# Sequence changes in a minibinder against a Clostridium MarR/EmrR regulator

The target was a MarR/EmrR family transcriptional regulator from Clostridium.

Target sequence: MDNKEKEIADKLLLALNQIRKIKFHPKHVDGITHAEMMLLVCIQKSLEVEEGGVKVSQLSKRLKIASPTVTQQINSMEKNGFVERSMDLNDRRVVRVHITEKGDELLKKAEKNFWKFIEGLIEYMGNEKSEKFAELLLDLADYMNKQHNQ

Starting binder sequence: MTKKELAKLIDELFDKQLSAKSSDEAKKLSFKAGTKIKEADPENKELNDVFYYNFFLMNAADKKNDLKLQKQIAKVFYLLVKIKFPDIFQ

Predicted complex (target, then binder):
């Protein structure tokens, strides 16, 4: 390895190490865990097809998560006002869940916080550098994935 | 679970996402990946956050039915995990 290649390698290793140290934090929405937010997102998706609410038993089966865990997360979200339970109109033994207005606002806020973070990055770097960075990042990902396959 | 076993699990979870045949499948696989990592390494908040954001973006791309974007997302997050957790991939 010549001196020029060694200097490039040192710069790349330093940059990769700095990325490793970065705490990955778009602003989090307070009052909900990431696991609960993931479940809330899945409930929202299911409600696009199931207007009357989502069966708790179906959430467990679809997501392959233990029923007590799903129940605990729904209990926590209901206590905080993000979801509501109701009895099924045709079978009162069936419990359905739907997202409240407060829960929908929470989902919108989480999306807004993430995109605000990305917009801030683009504003800081500028359009040209941001586009080039994304291109180079995808090139690096392709290289590293091929090293795994070899 | 050992780090070698965790690395193998992470490899498998991203291989599945990269092999998805529909945007709905890719999104569901990314959710399952987050669940499996939480089960495998519940105390590693930083690793779990990476898989949370992977799912979040997969879901956003699913709303646009954009499987190509989802595969790019999986590639980048797989790279990110290798960069941030080199001790797992020794």

All structures and binding effects were predicted computationally, and none was measured.

## 1. Y53M

Y53M raised the predicted affinity of the starting binder. In binder helix 3, the tyrosine had rested against target P26 and F114; methionine kept both contacts and also reached target F24. A flexible, nonpolar side chain probably fitted this hydrophobic patch better than a rigid phenol ring. Although the salt bridge between binder D62 and target K45 was lost, this candidate became the template for subsequent changes.

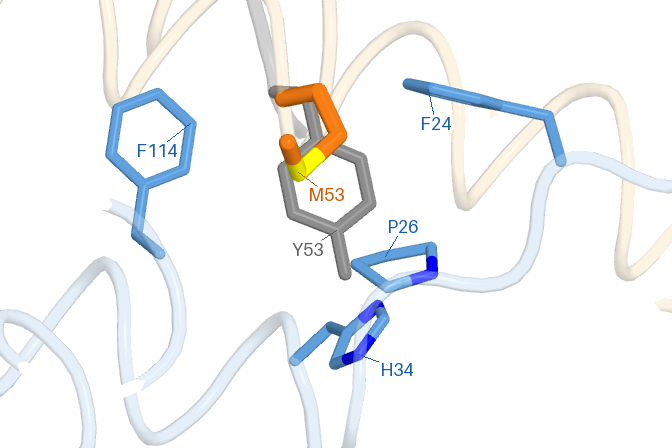
Y53M (old side chain gray, new side chain orange) with target F24, P26, H34 and F114 in blue. Dashes in these pictures mark polar contacts in a single prediction; the discussion ignores those that don't recur across predictions.

## 2. M53Q

Carrying M53Q, the binder was predicted to interact far more weakly than the template. No reliable binding arrangement was found, so the contacts of the glutamine could not be assessed. Glutamine resembles methionine in length and flexibility, which suggests that its polar amide was poorly suited to target F24, P26 and F114. M53 was retained.

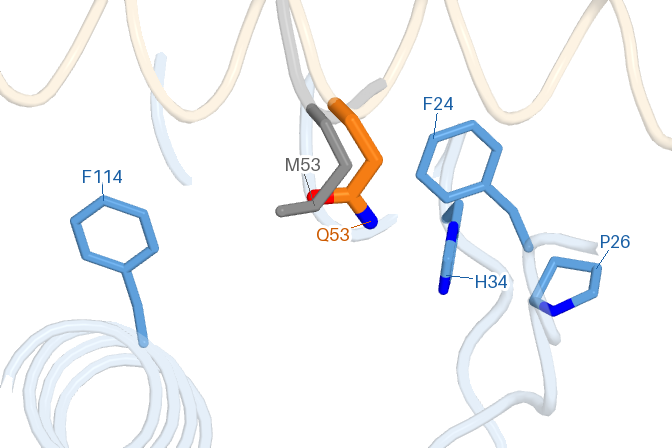
M53Q with target F24, P26, H34 and F114.

## 3. E46N/K75R

With E46N/K75R, predicted binding weakened sharply, and the complex could not be modelled with confidence. In the template, binder E46 (helix 3) formed a salt bridge with target K23, and binder K75 (helix 4) formed another with target D142. Asparagine removed the first charge, whereas arginine kept the second in a bulkier group. Either change, or both, could have been responsible, and neither was kept.

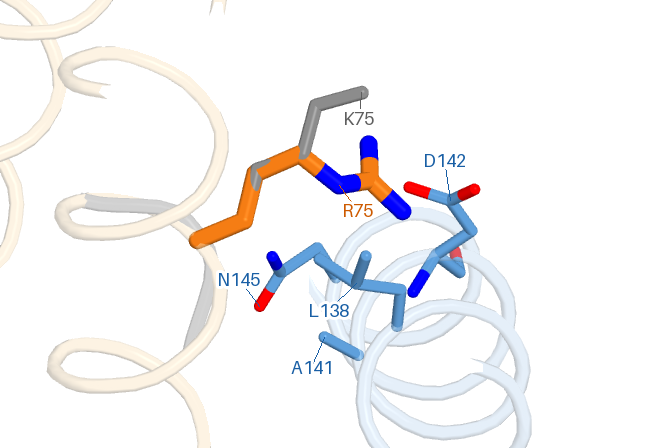
K75R, overlaid on the template's pose, with target L138, A141, D142 and N145.

## 4. T35L/K75I

The predicted effect of T35L/K75I on binding was approximately neutral. In binder helix 2, T35 had only grazed target I65, whereas leucine packed against target A35 and I65. Isoleucine at position 75 exchanged the salt bridge for packing on target A141, M144 and N145.

Elsewhere, binder K28 and K32 gained contacts with target L63 and K64, respectively, while binder D11 lost target H148 and binder V76 lost target L138. Gains and losses may have cancelled, and the template was unchanged.

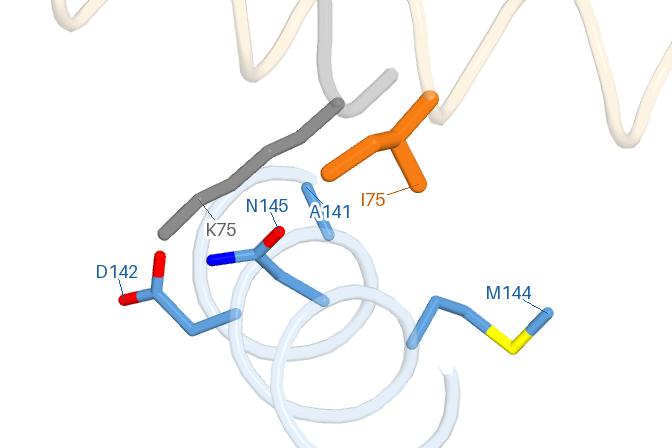
K75I with target A141, D142, M144 and N145.

## 5. K75Y

The computed affinity of the K75Y candidate decreased. Tyrosine lay against target A141, M144, N145 and H148 and hydrogen-bonded to N145, but the salt bridge to target D142 disappeared. Binder D11 and V76 again lost their contacts with target H148 and L138. The broader packing of the ring apparently did not make up for these losses, and K75 was retained.

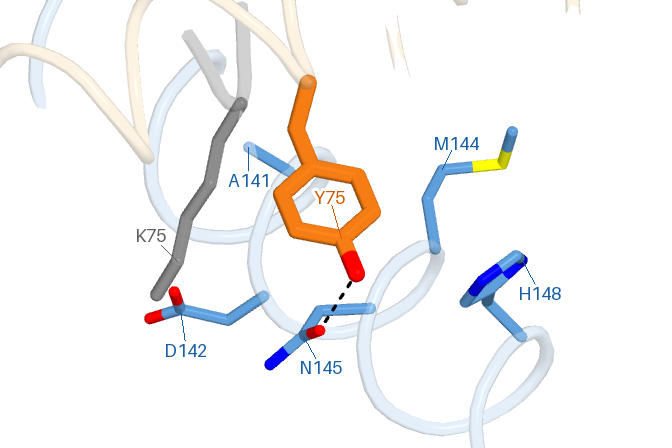
K75Y with target A141, D142, M144, N145 and H148.

## 6. K45M

Here K45M greatly lowered predicted binding and left the placement of the binder uncertain. Binder K45, in helix 3, had made no persistent contact with the target in the template, so the contacts did not explain the result. The change was discarded.

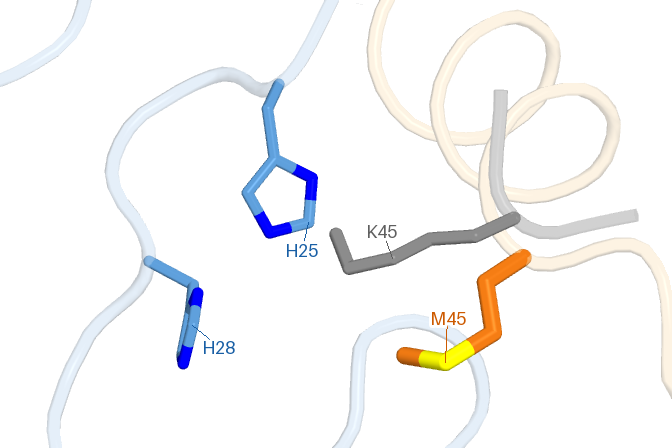
Binder K45M with target H25 and H28.

## 7. Y78H

Y78H lowered the predicted affinity substantially. In binder helix 4, Y78 had packed against target N145 and hydrogen-bonded to target H148. The shorter histidine may have been unable to provide both interactions, although no dependable model of the complex was available to check this. The template kept its tyrosine.

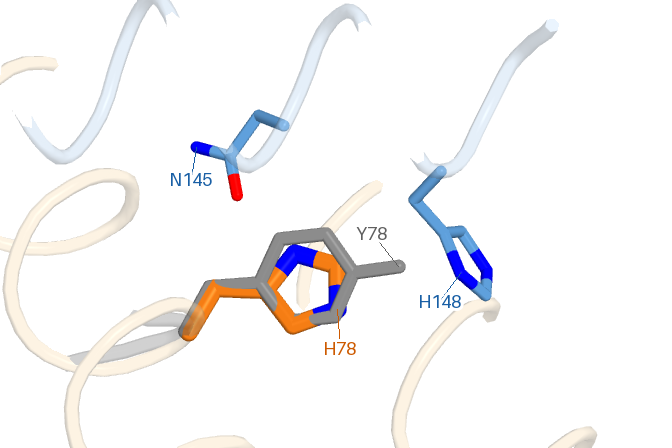
Y78H, overlaid on the template's pose, with target N145 and H148.

## 8. V50I

Carrying V50I, the binder was expected to bind about as strongly as the template. V50, in binder helix 3, had no stable target contact; the slightly larger isoleucine reached target F24, and binder K84 gained packing against target R20. These additions brought no clear predicted benefit, and the change was not carried forward.

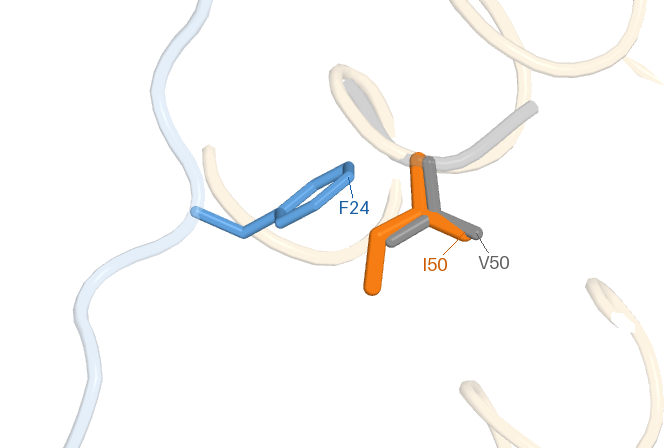
V50I with target F24.

## 9. K84M

With K84M, modelled binding weakened greatly, and no trustworthy pose emerged. Binder K84, in helix 4, had donated a hydrogen bond to the backbone of I22 in a target loop. Methionine has a similarly unbranched chain but lacks the amino group, so the loss of this polar anchor was a plausible cause. K84 was retained.

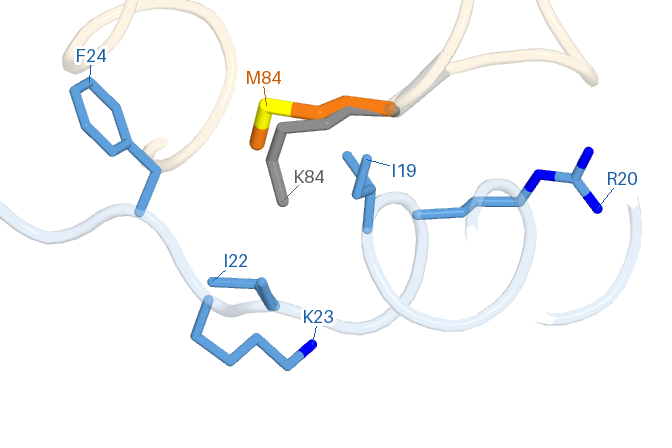
K84M, overlaid on the template's pose, with target I19, R20, I22, K23 and F24.

## 10. K27Q

The predicted effect of K27Q on binding was strongly positive. In binder helix 2, the lysine had only brushed target K45, and glutamine likewise made marginal contact with target C42 and K45. However, binder D24 and D62 now both formed salt bridges with target K45.

Removing a positive charge beside this target lysine probably relieved repulsion and let it pair with the acidic residues. Binder K28 also came close to the like-charged target R62, a potentially unfavorable pairing. The candidate, carrying K27Q/Y53M, became the template.

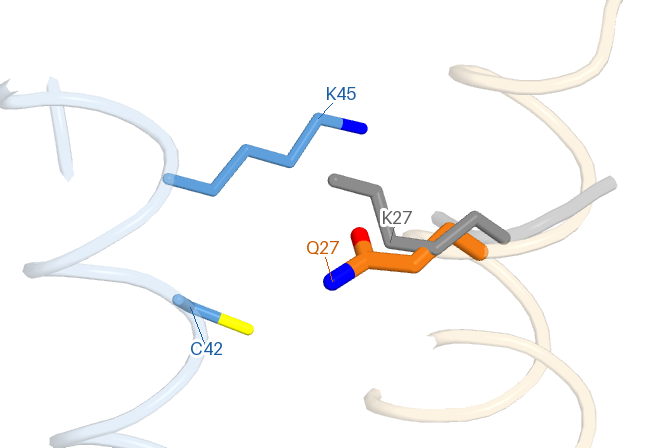
K27Q with target C42 and K45.

## 11. F56W/L57F

The computed affinity of the F56W/L57F candidate increased. In binder helix 3, F56 had contacted target M37, A110 and F114; tryptophan gave up M37 but added target V41 and E111. At position 57, phenylalanine kept the leucine's contact with target F114 and extended to I118. Binder M53, K28 and K32 gained packing on target F117, L63 and I65, respectively, while binder N59 left target V41 and binder K84 lost a hydrogen bond to the backbone of target R20.

The larger rings may have covered the hydrophobic surface around target F114 more fully, although their separate contributions were not resolved. Both changes entered the template.

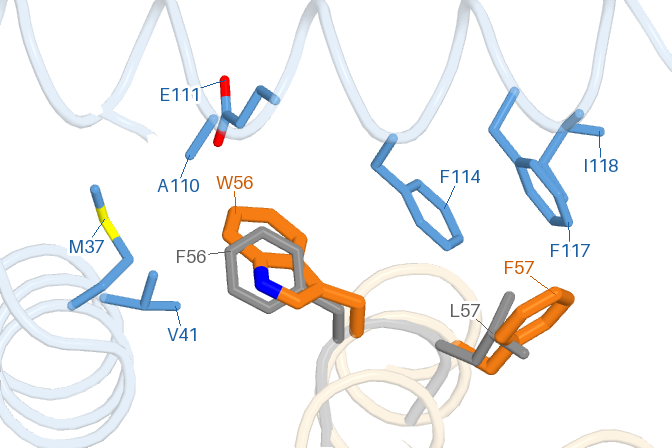
F56W/L57F with target M37, V41, A110, E111, F114, F117 and I118.

## 12. K32L/K82T

Here K32L/K82T kept predicted binding roughly steady. Binder K32 (helix 2) had packed against target I65, whereas leucine only skimmed target L63, K64 and I65. Binder K82 (helix 4) had hydrogen-bonded to target N145 and contacted H148, but threonine made no lasting contact. New packing of binder K75 on target N145 and of binder Y78 on target H148 may have compensated. Neither change was adopted.

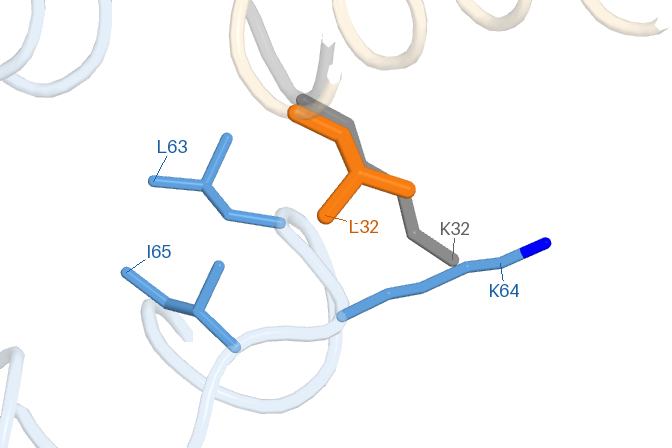
K32L with target L63, K64 and I65.

## 13. F55V

F55V caused a large fall in predicted affinity. The phenylalanine in binder helix 3 had spanned M38, V41 and C42 on a target helix, whereas valine reached only M38. Binder K32 also lost target I65, although binder V50 gained target F24. The small, branched side chain probably left the nonpolar patch underfilled, and F55 was retained.

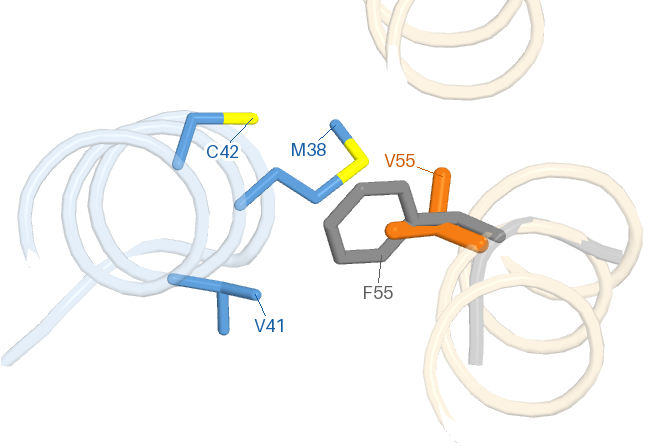
F55V with target M38, V41 and C42.

## 14. Y52S/K63H

Carrying Y52S/K63H, both in helix 3, the binder formed a far weaker predicted interaction than the template. Y52 had packed against target P26, H34, M37 and M38, while serine retained only glancing contacts with P26, H34 and M38. Histidine scarcely reached target E111, with which K63 had formed a salt bridge.

Binder M53 also lost target F24 and F114, and new contacts from binder D49, L80 and K84 evidently did not compensate. The costs of lost packing and lost charge could not be separated, and both changes were discarded.

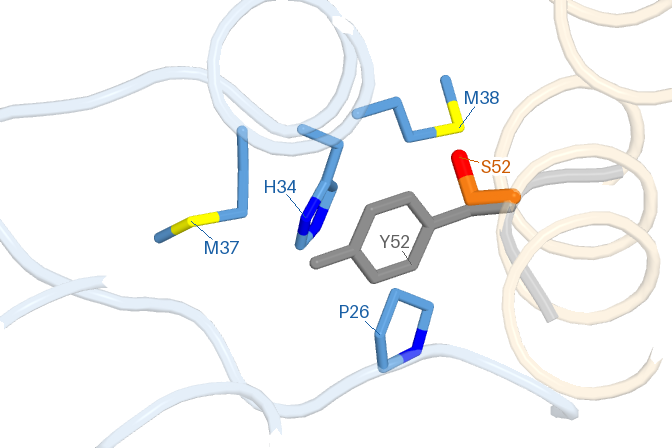
Y52S with target P26, H34, M37 and M38.

## 15. K32Q

With K32Q, predicted binding held steady. Glutamine replaced the lysine's packing on target I65 with packing on target L63 and a hydrogen bond to its backbone. Together with the K32L/K82T result, this suggested that this helix 2 position tolerated different chemistries. The template was unchanged.

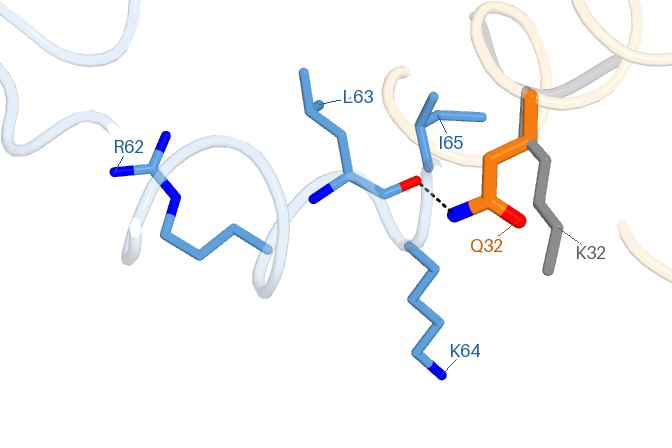
K32Q with target R62, L63, K64 and I65.

## 16. K45T

The expected effect of K45T on binding was about neutral. In this template, binder K45 lay against target H25, which the shorter threonine touched only lightly. A positive charge therefore seemed dispensable here, making charge loss alone an unconvincing explanation for the K45M result on the earlier template. The change was not kept.

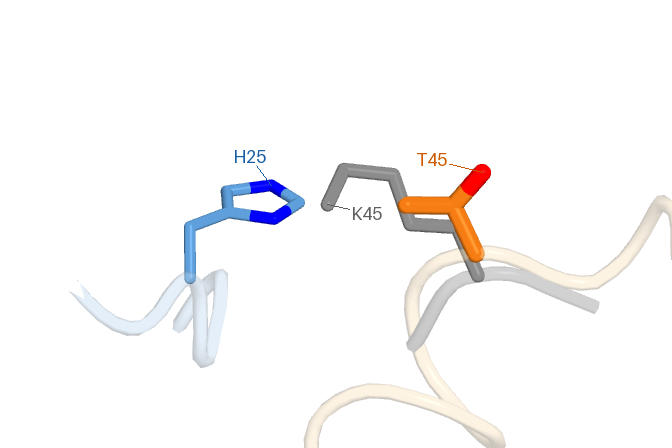
Binder K45T with target H25.

## Final design and predicted preferences of the target

The best design was candidate 11, which carried K27Q/Y53M/F56W/L57F. Its interface was modelled with confidence, and its predicted binding was far better than that of the starting binder.

Final binder sequence: MTKKELAKLIDELFDKQLSAKSSDEAQKLSFKAGTKIKEADPENKELNDVFYMNFWFMNAADKKNDLKLQKQIAKVFYLLVKIKFPDIFQ

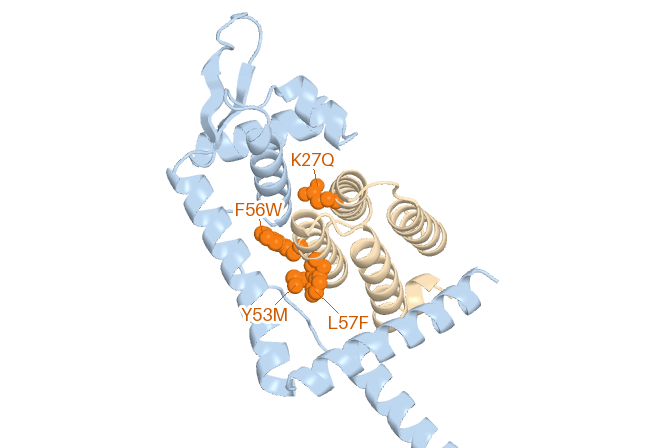
The final complex, with the target pale blue, the binder pale orange and side chains that differ from the start as orange spheres.

The predictions favored a bulky, largely hydrophobic face on binder helix 3. This comprised F55 against target M38, V41 and C42, a flexible nonpolar M53 against target F24, P26 and F114, and the aromatic pair W56 and F57 around target F114. Binder Y52, packed around target H34, and K63, paired with target E111, were supported only jointly.

Around this core, the predictions favored a neutral glutamine at binder position 27, with acidic D24 and D62 engaging target K45. On helix 4, they favored K75 opposite target D142, Y78 beside target N145 and H148, and K84 as a donor to the backbone of target I22. Binder V76, L79 and I83 supplied further nonpolar packing but were not varied.

The predictions disfavored a polar amide at binder position 53, smaller side chains at 55 or 78, tyrosine at 75, and methionine at 84 or, for unclear reasons, at 45. The changes tried at positions 32 and 50 were tolerated without benefit, and added contacts alone did not ensure stronger predicted binding, particularly when they replaced a salt bridge.